Interviewer: We start with a nanobody modelled against the large ribosomal subunit protein bL21 from Treponema.

The target sequence is: MYALIEYKGKQYKVERGSSIVVDNISEVAPGGCIDVREVLMIGGEGLTRIGSPYLEGVGVRAVVGECFRSRKITVYKYKSKKDYHRTIGHRQWYTRLTVSDILGV

The starting binder is: QVQLVESGGGLVQPGGSLRLSCVDSRSISSSDWYNWYRQAPGKERELVAALMPGDSTAYADSVKGRFTISRDNAKNTVYLQMRDLKPEDTAVYYCNLIEDDYGGDSPWGQGTQVTVSS

Backbone model:
């Protein structure tokens, strides 16, 4: 069984035990939990349910991992000379979420 | 890089039909997961049809029996065939690819406008 969730404007396929990489979550410490209520769809066990736009009574619980940086900054530095000073040394921060449960199923 | 281009929208009378196209710049296959969404003015974007791996399909209740999602691998195109169109189907329609791994979805295109009005 899997879910399609929306988190901060992006969509992710998730299953129990799977991980996704999202934009950094500063409001929850590593080891904390979040519940994602924006569930678009549940599938994978013979029946498929699509929300309007979200499924009622369904949620995805995830454990927040350590934040980390990616090395995308080099590409952005060459895209705009106007923003060079603002982007020097900056890397995009990400958080790994590990799905612990799909609730209400 | 995945680039999806929607087309085929237009003005149609109630009860009419349209076929939307979503061209993927890559080769497409039965292992890919494509969705069609729509967003009406002042509303949130909603999922209307899914073409999942293995050619399994699913539809929102509001469009079941009227919309059909399909693909043509030779043309790198995913279709949304819409029949018996109603004024409430008026929206910008978007396609999107759901990536299997950590990366989320594809970037959103500009979409294609469908207007159902007499």
């Amino acid at each position: 069984m899997y879910a399609l969730i929306e988190y901060k404007g992006k969509q992710y396929k998730v299953e129990r035990g799977s991980s996704i990489v999202v934009d950094n979550i500063s409001e929850v410490a590593p080891g904390g939990c979040i519940d994602v209520r924006e569930v678009l769809m549940i599938g994978g066990e013979g029946l498929t349910r699509i929300g309007s736009p979200y499924l009622e009574g369904v949620g995805v619980r995830a454990v927040v991992g350590e934040c980390f940086r990616s090395r995308k900054i080099t590409v952005y530095k060459y895209k705009s000379k106007k923003d060079y000073h603002r982007t020097i040394g900056h890397r995009q921060w990400y958080t790994r979420l590990t799905v612990s449960d799909i609730l209400g199923v | 890089q995945v680039q999806l281009v929607e087309s085929g929208g237009g003005l149609v009378q109630p009860g009419g039909s349209l076929r939307l196209s979503c061209v993927d710049s890559r080769s497409i296959s039965s292992s890919d997961w494509y969705n069609w969404y729509r967003q009406a003015p002042g509303k949130e974007r909603e999922l209307v049809a899914a073409l999942m791996p293995g050619d399994s399909t699913a539809y929102a209740d509001s469009v079941k029996g009227r919309f059909t999602i399909s693909r043509d691998n030779a043309k790198n195109t995913v279709y949304l065939q819409m029949r018996d169109l109603k004024p409430e189907d008026t929206a910008v329609y978007y396609c999107n690819l759901i990536e299997d791994d950590y990366g989320g979805d594809s970037p959103w295109g500009q979409g294609t406008q469908v207007t159902v009005s007499s």

How does it sit?

Designer: Structures and effects on binding are all computed here, not measured, and numbering runs sequentially along each chain. The binder's W33, in CDR1, rests against target Y2, L4, K13 and M41. In CDR3, I98 packs against target L4 and Q11, Y102 meets V21, and D105 hydrogen-bonds to Q11, as does framework Y37. Binder L47 and A58 cover the target's I50.

Interviewer: Suppose I claim that Y59→H with D100→E makes a better binder. Do you agree?

Designer: No, it's predicted to be about equal. Position 59, in CDR2, only grazes target I50 either way. In CDR3, the longer glutamate forms a salt bridge with target K13, which the aspartate merely brushed. The pose shifts and binder R26 meets target Y84, but with no net benefit, so the starting design remains the current lead.

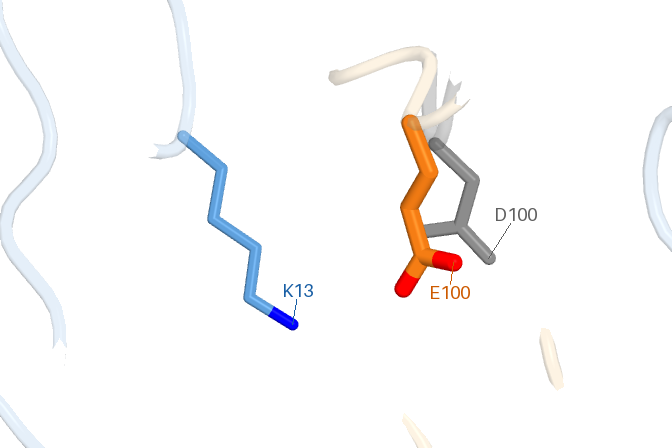
D100→E beside target K13, with the old side chain in gray, the new one in orange and the target's residues in blue. Each close-up shows one of several predicted models, with close polar atoms joined by dashes; the text counts only contacts that most of the models share.

Interviewer: In which direction do I98→R and Y102→P push binding?

Designer: Sharply downward, in the prediction. These CDR3 residues contacted target L4, Q11 and V21, and the mutant has no reliable pose. A charge against L4 could be costly, as could proline's constraint on the loop, but this pair can't separate the two.

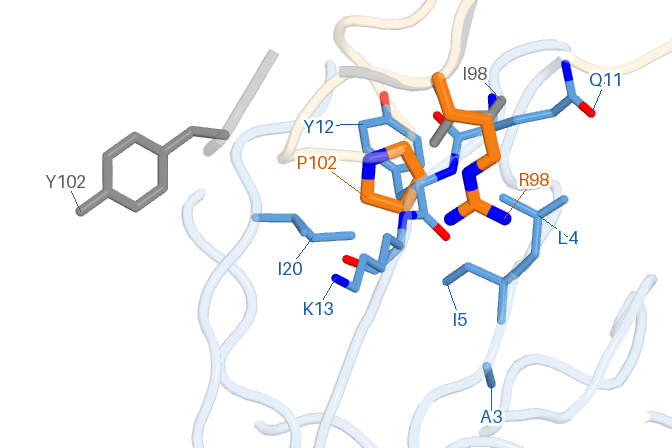
I98→R and Y102→P laid onto the earlier pose, near target L4, Q11, Y12 and K13.

Interviewer: How would I98→L alone change the interaction?

Designer: It's expected to strengthen it, and this mutant becomes the current lead. Leucine packs against the same target residues, L4 and Q11. The pose shifts, costing binder W33 its contact with L4 and Y37 its hydrogen bond to Q11. The contacts don't explain the gain, though leucine branches farther from the backbone and may fit more comfortably.

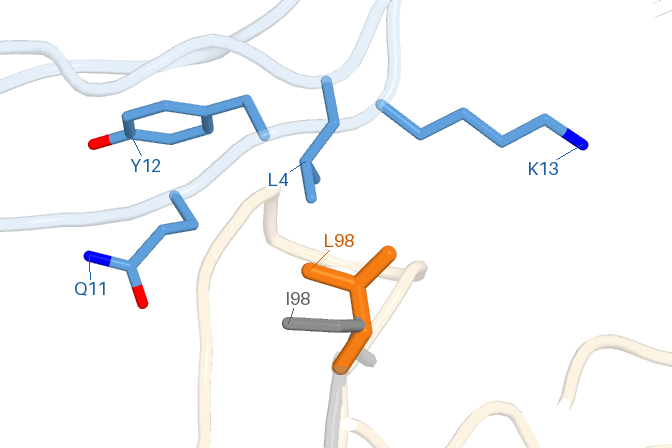
I98→L among target L4, Q11, Y12 and K13.

Interviewer: Would I28→S with N35→R be worth keeping?

Designer: No, predicted binding falls steeply. Both are in CDR1, where I28 had no consistent contact and N35 just reached target L4. The mutant finds no dependable pose. I suspect a long, charged arginine is awkward beside that leucine, but the serine may contribute too.

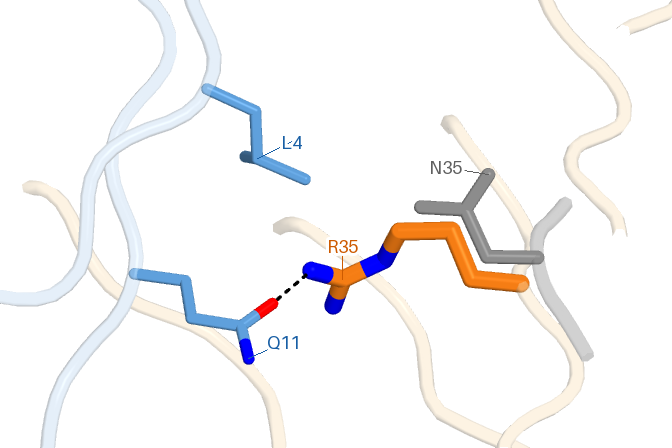
N35→R near target L4 and Q11.

Interviewer: Is binding preserved with L98→M?

Designer: No, it's predicted to be greatly reduced. Methionine keeps target L4 and Q11 and also reaches Y12 and K13, while binder A58 gains contact with target I50. The added contacts don't account for the loss. Perhaps this spot favors leucine's compact shape over a longer, more flexible chain.

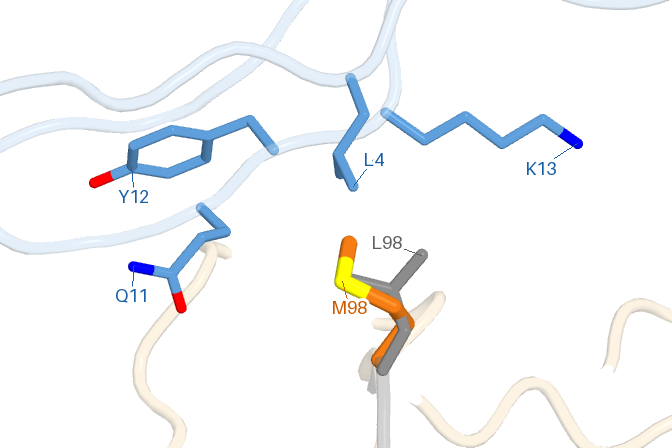
L98→M with target L4, Q11, Y12 and K13.

Interviewer: Choose a label for R26→Y with G104→E: beneficial, detrimental or neutral.

Designer: Detrimental, by the prediction. In CDR1, R26 lay against target K82 and D83 and hydrogen-bonded to the D83 backbone, whereas tyrosine rests on target Y84. In CDR3, G104 had a backbone-to-backbone hydrogen bond with target Q11, and glutamate lies against K10 instead. Losing either hydrogen bond could explain the decline.

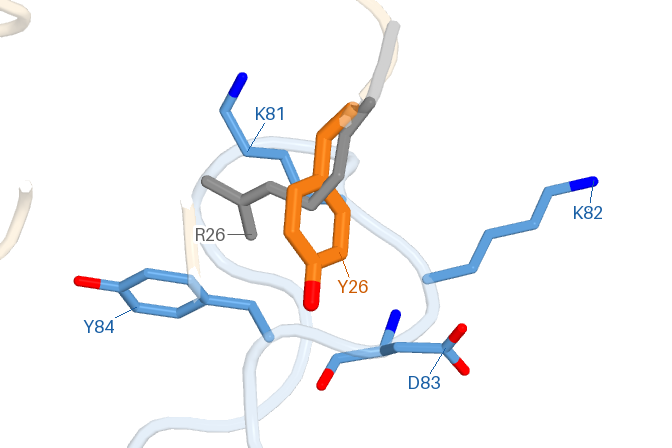
R26→Y beside target K81, K82, D83 and Y84.

Interviewer: Say I claim N35→D binds better than the current lead. Agree or disagree?

Designer: Disagree, it's predicted to bind far worse. Asparagine only skimmed target L4, yet the similarly sized aspartate leaves no trustworthy pose. Since the mutant carrying arginine here also lost its pose, I infer that either charge is unwelcome, whether because of the nearby leucine or the binder's own structure.

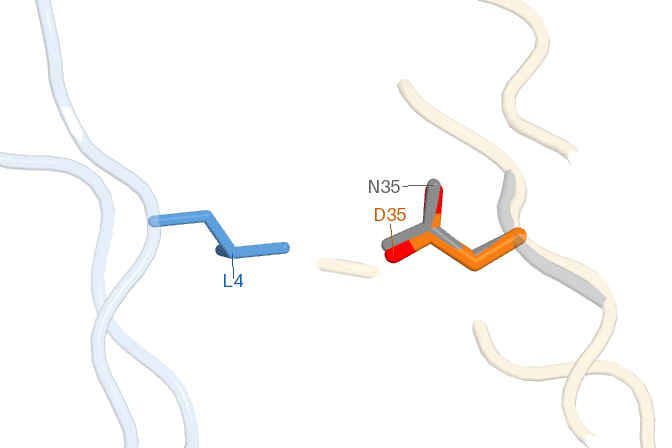
N35→D laid onto the earlier pose, beside target L4.

Interviewer: Which way do S27→G and E99→M move binding?

Designer: Upward, as modelled, so both join L98 in the current lead. S27, in CDR1, had a backbone hydrogen bond to target K82, and E99, in CDR3, lay against target Y84. Neither replacement holds a steady contact, so direct interactions don't explain the gain. The loops may settle more favorably, but I can't credit either change alone.

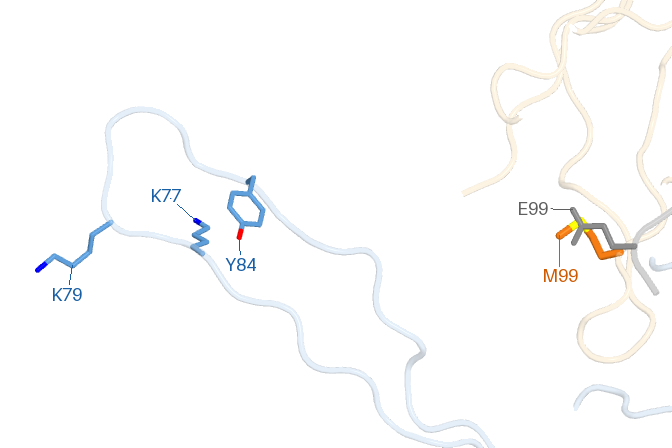
E99→M with target K77, K79 and Y84.

Interviewer: What would G103→D with D105→T do to the interaction?

Designer: It likely wouldn't change it, going by the prediction. Both CDR3 positions have only glancing contacts in the current lead. Position 103 trades target Y12 for R71 and Y94, and 105 stays near K10 but leaves Q11. The pose shifts and framework R45 gains a salt bridge to target E6, without an overall advantage. Neither change is kept.

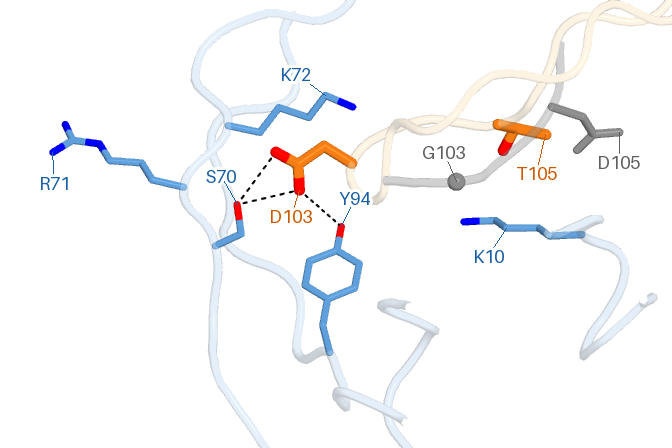
G103→D and D105→T with target K10, S70, R71, K72 and Y94.

Interviewer: If Y59→E and L98→S were adopted, would they be worth keeping?

Designer: No, computed binding declines severely, and no convincing pose emerges. Y59 hardly reached target I50, while L98 sat against target L4 and Q11. A small, polar serine would give up that nonpolar packing, which makes it my main suspect, though the glutamate isn't cleared.

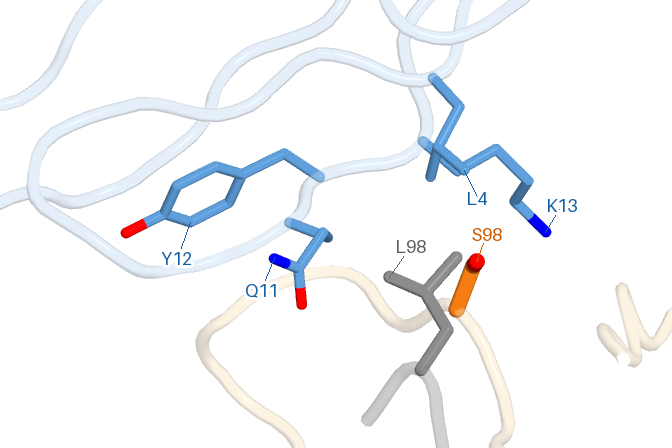
L98→S near target L4, Q11, Y12 and K13.

Interviewer: Does binding survive G103→H?

Designer: Yes, it's predicted to be essentially preserved. Glycine brushed target Y12, and the histidine ring lies against target R86 and Y94. Salt bridges also form from binder R45 to target E6 and from binder D105 to target K10. The loop apparently has room for a ring, but the extra contacts bring no clear gain, and the current lead stands.

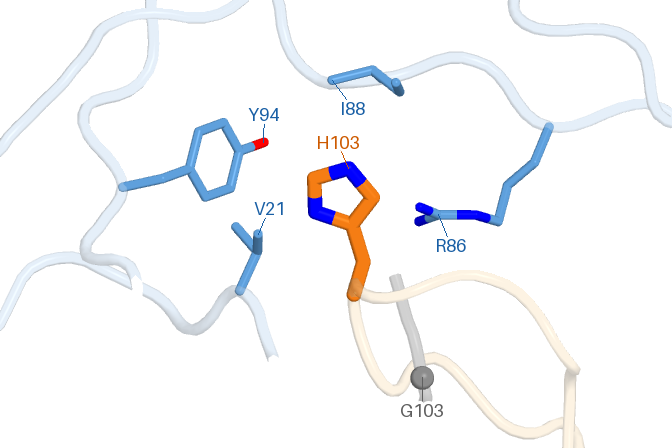
G103→H with target V21, R86, I88 and Y94.

Interviewer: Is D100→E with Y102→P beneficial, detrimental or neutral?

Designer: Neutral in the prediction, so it isn't carried forward. Position 100 makes no lasting contact with either acid. Proline keeps the tyrosine's contact with target V21 and adds Y94, plausibly because its ring also offers a nonpolar surface. That points toward I98→R as the trouble in the earlier pairing, although the background differs.

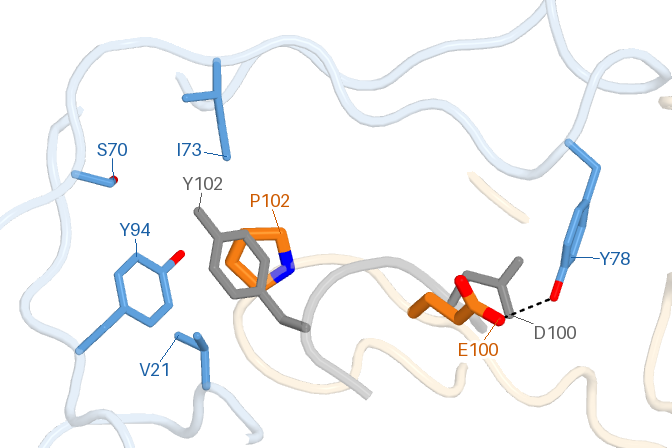
D100→E and Y102→P with target V21, S70, I73, Y78 and Y94.

Interviewer: My claim is that L98→H with G104→F improves on the current lead. Do you agree?

Designer: I disagree, as predicted binding is much worse. L98 packed against target L4 and Q11, G104 lightly touched Q11 and Y12, and the mutant has no credible pose. Histidine is more polar than leucine and differently shaped, while phenylalanine adds bulk where there was no side chain. Either could be responsible.

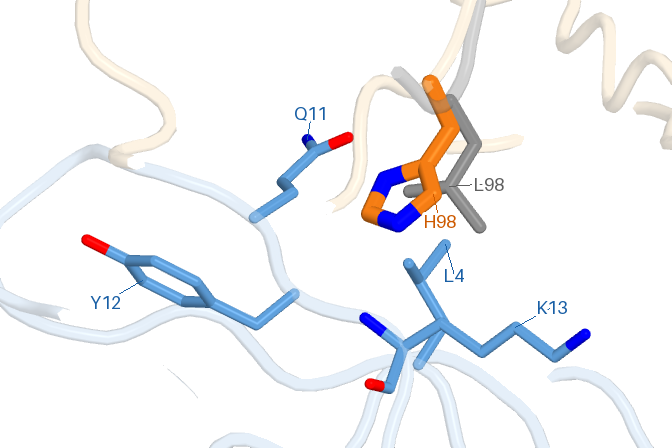
L98→H among target L4, Q11, Y12 and K13.

Interviewer: Where do D101→L and D105→Y take binding?

Designer: Upward, according to the model, and both enter the current lead. In CDR3, position 101 goes from no steady contact to grazing target V21, and 105 gives up its faint contacts with K10 and Q11. The gains lie elsewhere: binder M52 meets target Y2, Y102 meets target S70, and R45 pairs with target E6. Replacing two acids may let the loop seat better. The salt bridge alone is a weak explanation, since neutral mutants have it too.

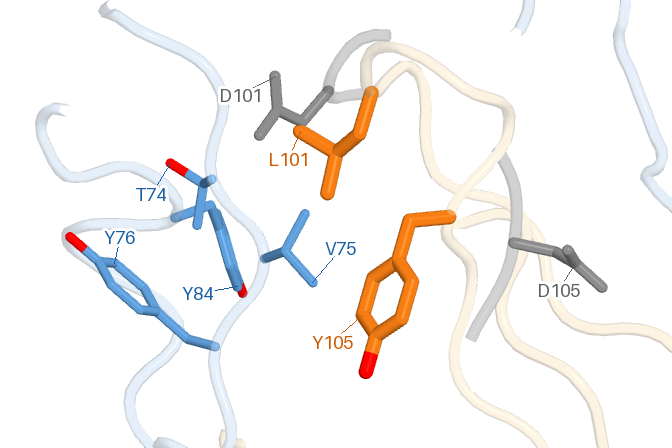
D101→L and D105→Y with target T74, V75, Y76 and Y84.

Interviewer: How would G103→D by itself affect the interaction now?

Designer: It's predicted to weaken it. In this lead, G103 hydrogen-bonds through its backbone to target K10 and to the backbone of V21. Aspartate only skims K10, Y12 and V21, and the pose shifts. Binder Y102 takes over the bond to V21 and gains target I20, and W33 gains target M41, but Y102 loses F68 and S70, and M52 loses Y2. Earlier mutants tolerated aspartate or histidine here, so glycine seems to matter once its backbone is engaged.

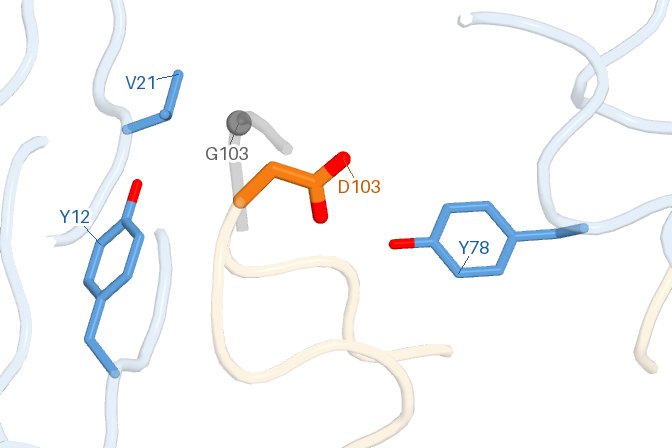
G103→D near target Y12, V21 and Y78.

Interviewer: Would A58→I with L101→I be worth adopting?

Designer: No, predicted binding drops heavily. A58, in CDR2, fitted against target T48 and I50, L101 just reached target V21, and the mutant's pose is unreliable. Isoleucine may crowd the space alanine occupied, or its branching may strain CDR3 at 101. The pair leaves that open.

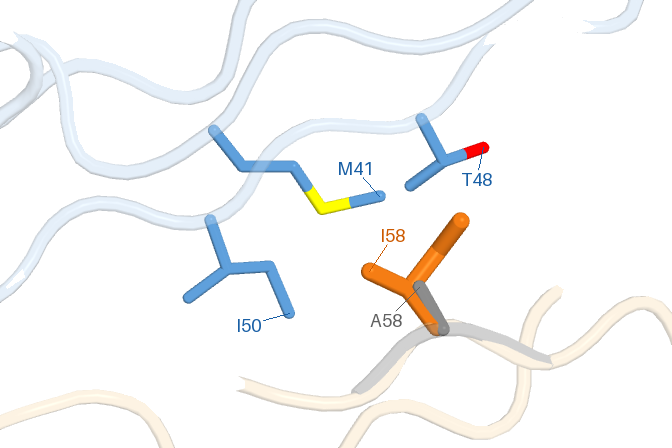
A58→I laid onto the earlier pose, near target M41, T48 and I50.

Interviewer: Which design comes out best overall?

Designer: The one carrying S27→G, I98→L, E99→M, D101→L and D105→Y. It's predicted to bind far better than the start, with a confidently modelled interface.

Its sequence is: QVQLVESGGGLVQPGGSLRLSCVDSRGISSSDWYNWYRQAPGKERELVAALMPGDSTAYADSVKGRFTISRDNAKNTVYLQMRDLKPEDTAVYYCNLLMDLYGGYSPWGQGTQVTVSS

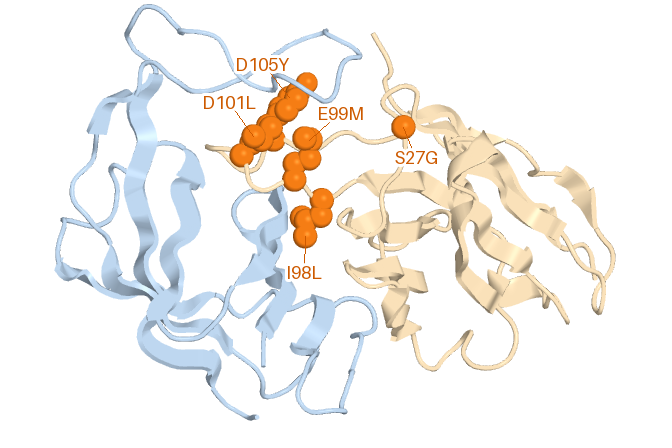
The whole final complex, with the target in pale blue, the binder in pale orange and side chains that differ from the start as orange spheres.

Interviewer: So what does this target want from a binder?

Designer: The predictions favor nonpolar packing across its strands and neighboring loop. The clearest preference is leucine at binder 98, against target L4 and Q11, where even isoleucine and methionine do less well. Binder W33 and M52 cover target Y2, and L47, A58 and A60 surround target I50. Y102 spreads over target V21, F68, S70 and Y94, with glycine at 103 supplying backbone hydrogen bonds to K10 and V21. Framework R45 adds a salt bridge to target E6.

They also favor uncharged residues at 99, 101 and 105, though those changes come only in pairs. They argue against charge at 35, aspartate at 103 once that backbone is bonded and, less certainly, polar residues at 98 or bulk at 58 and 104. An extra contact or salt bridge is not enough by itself to improve predicted binding.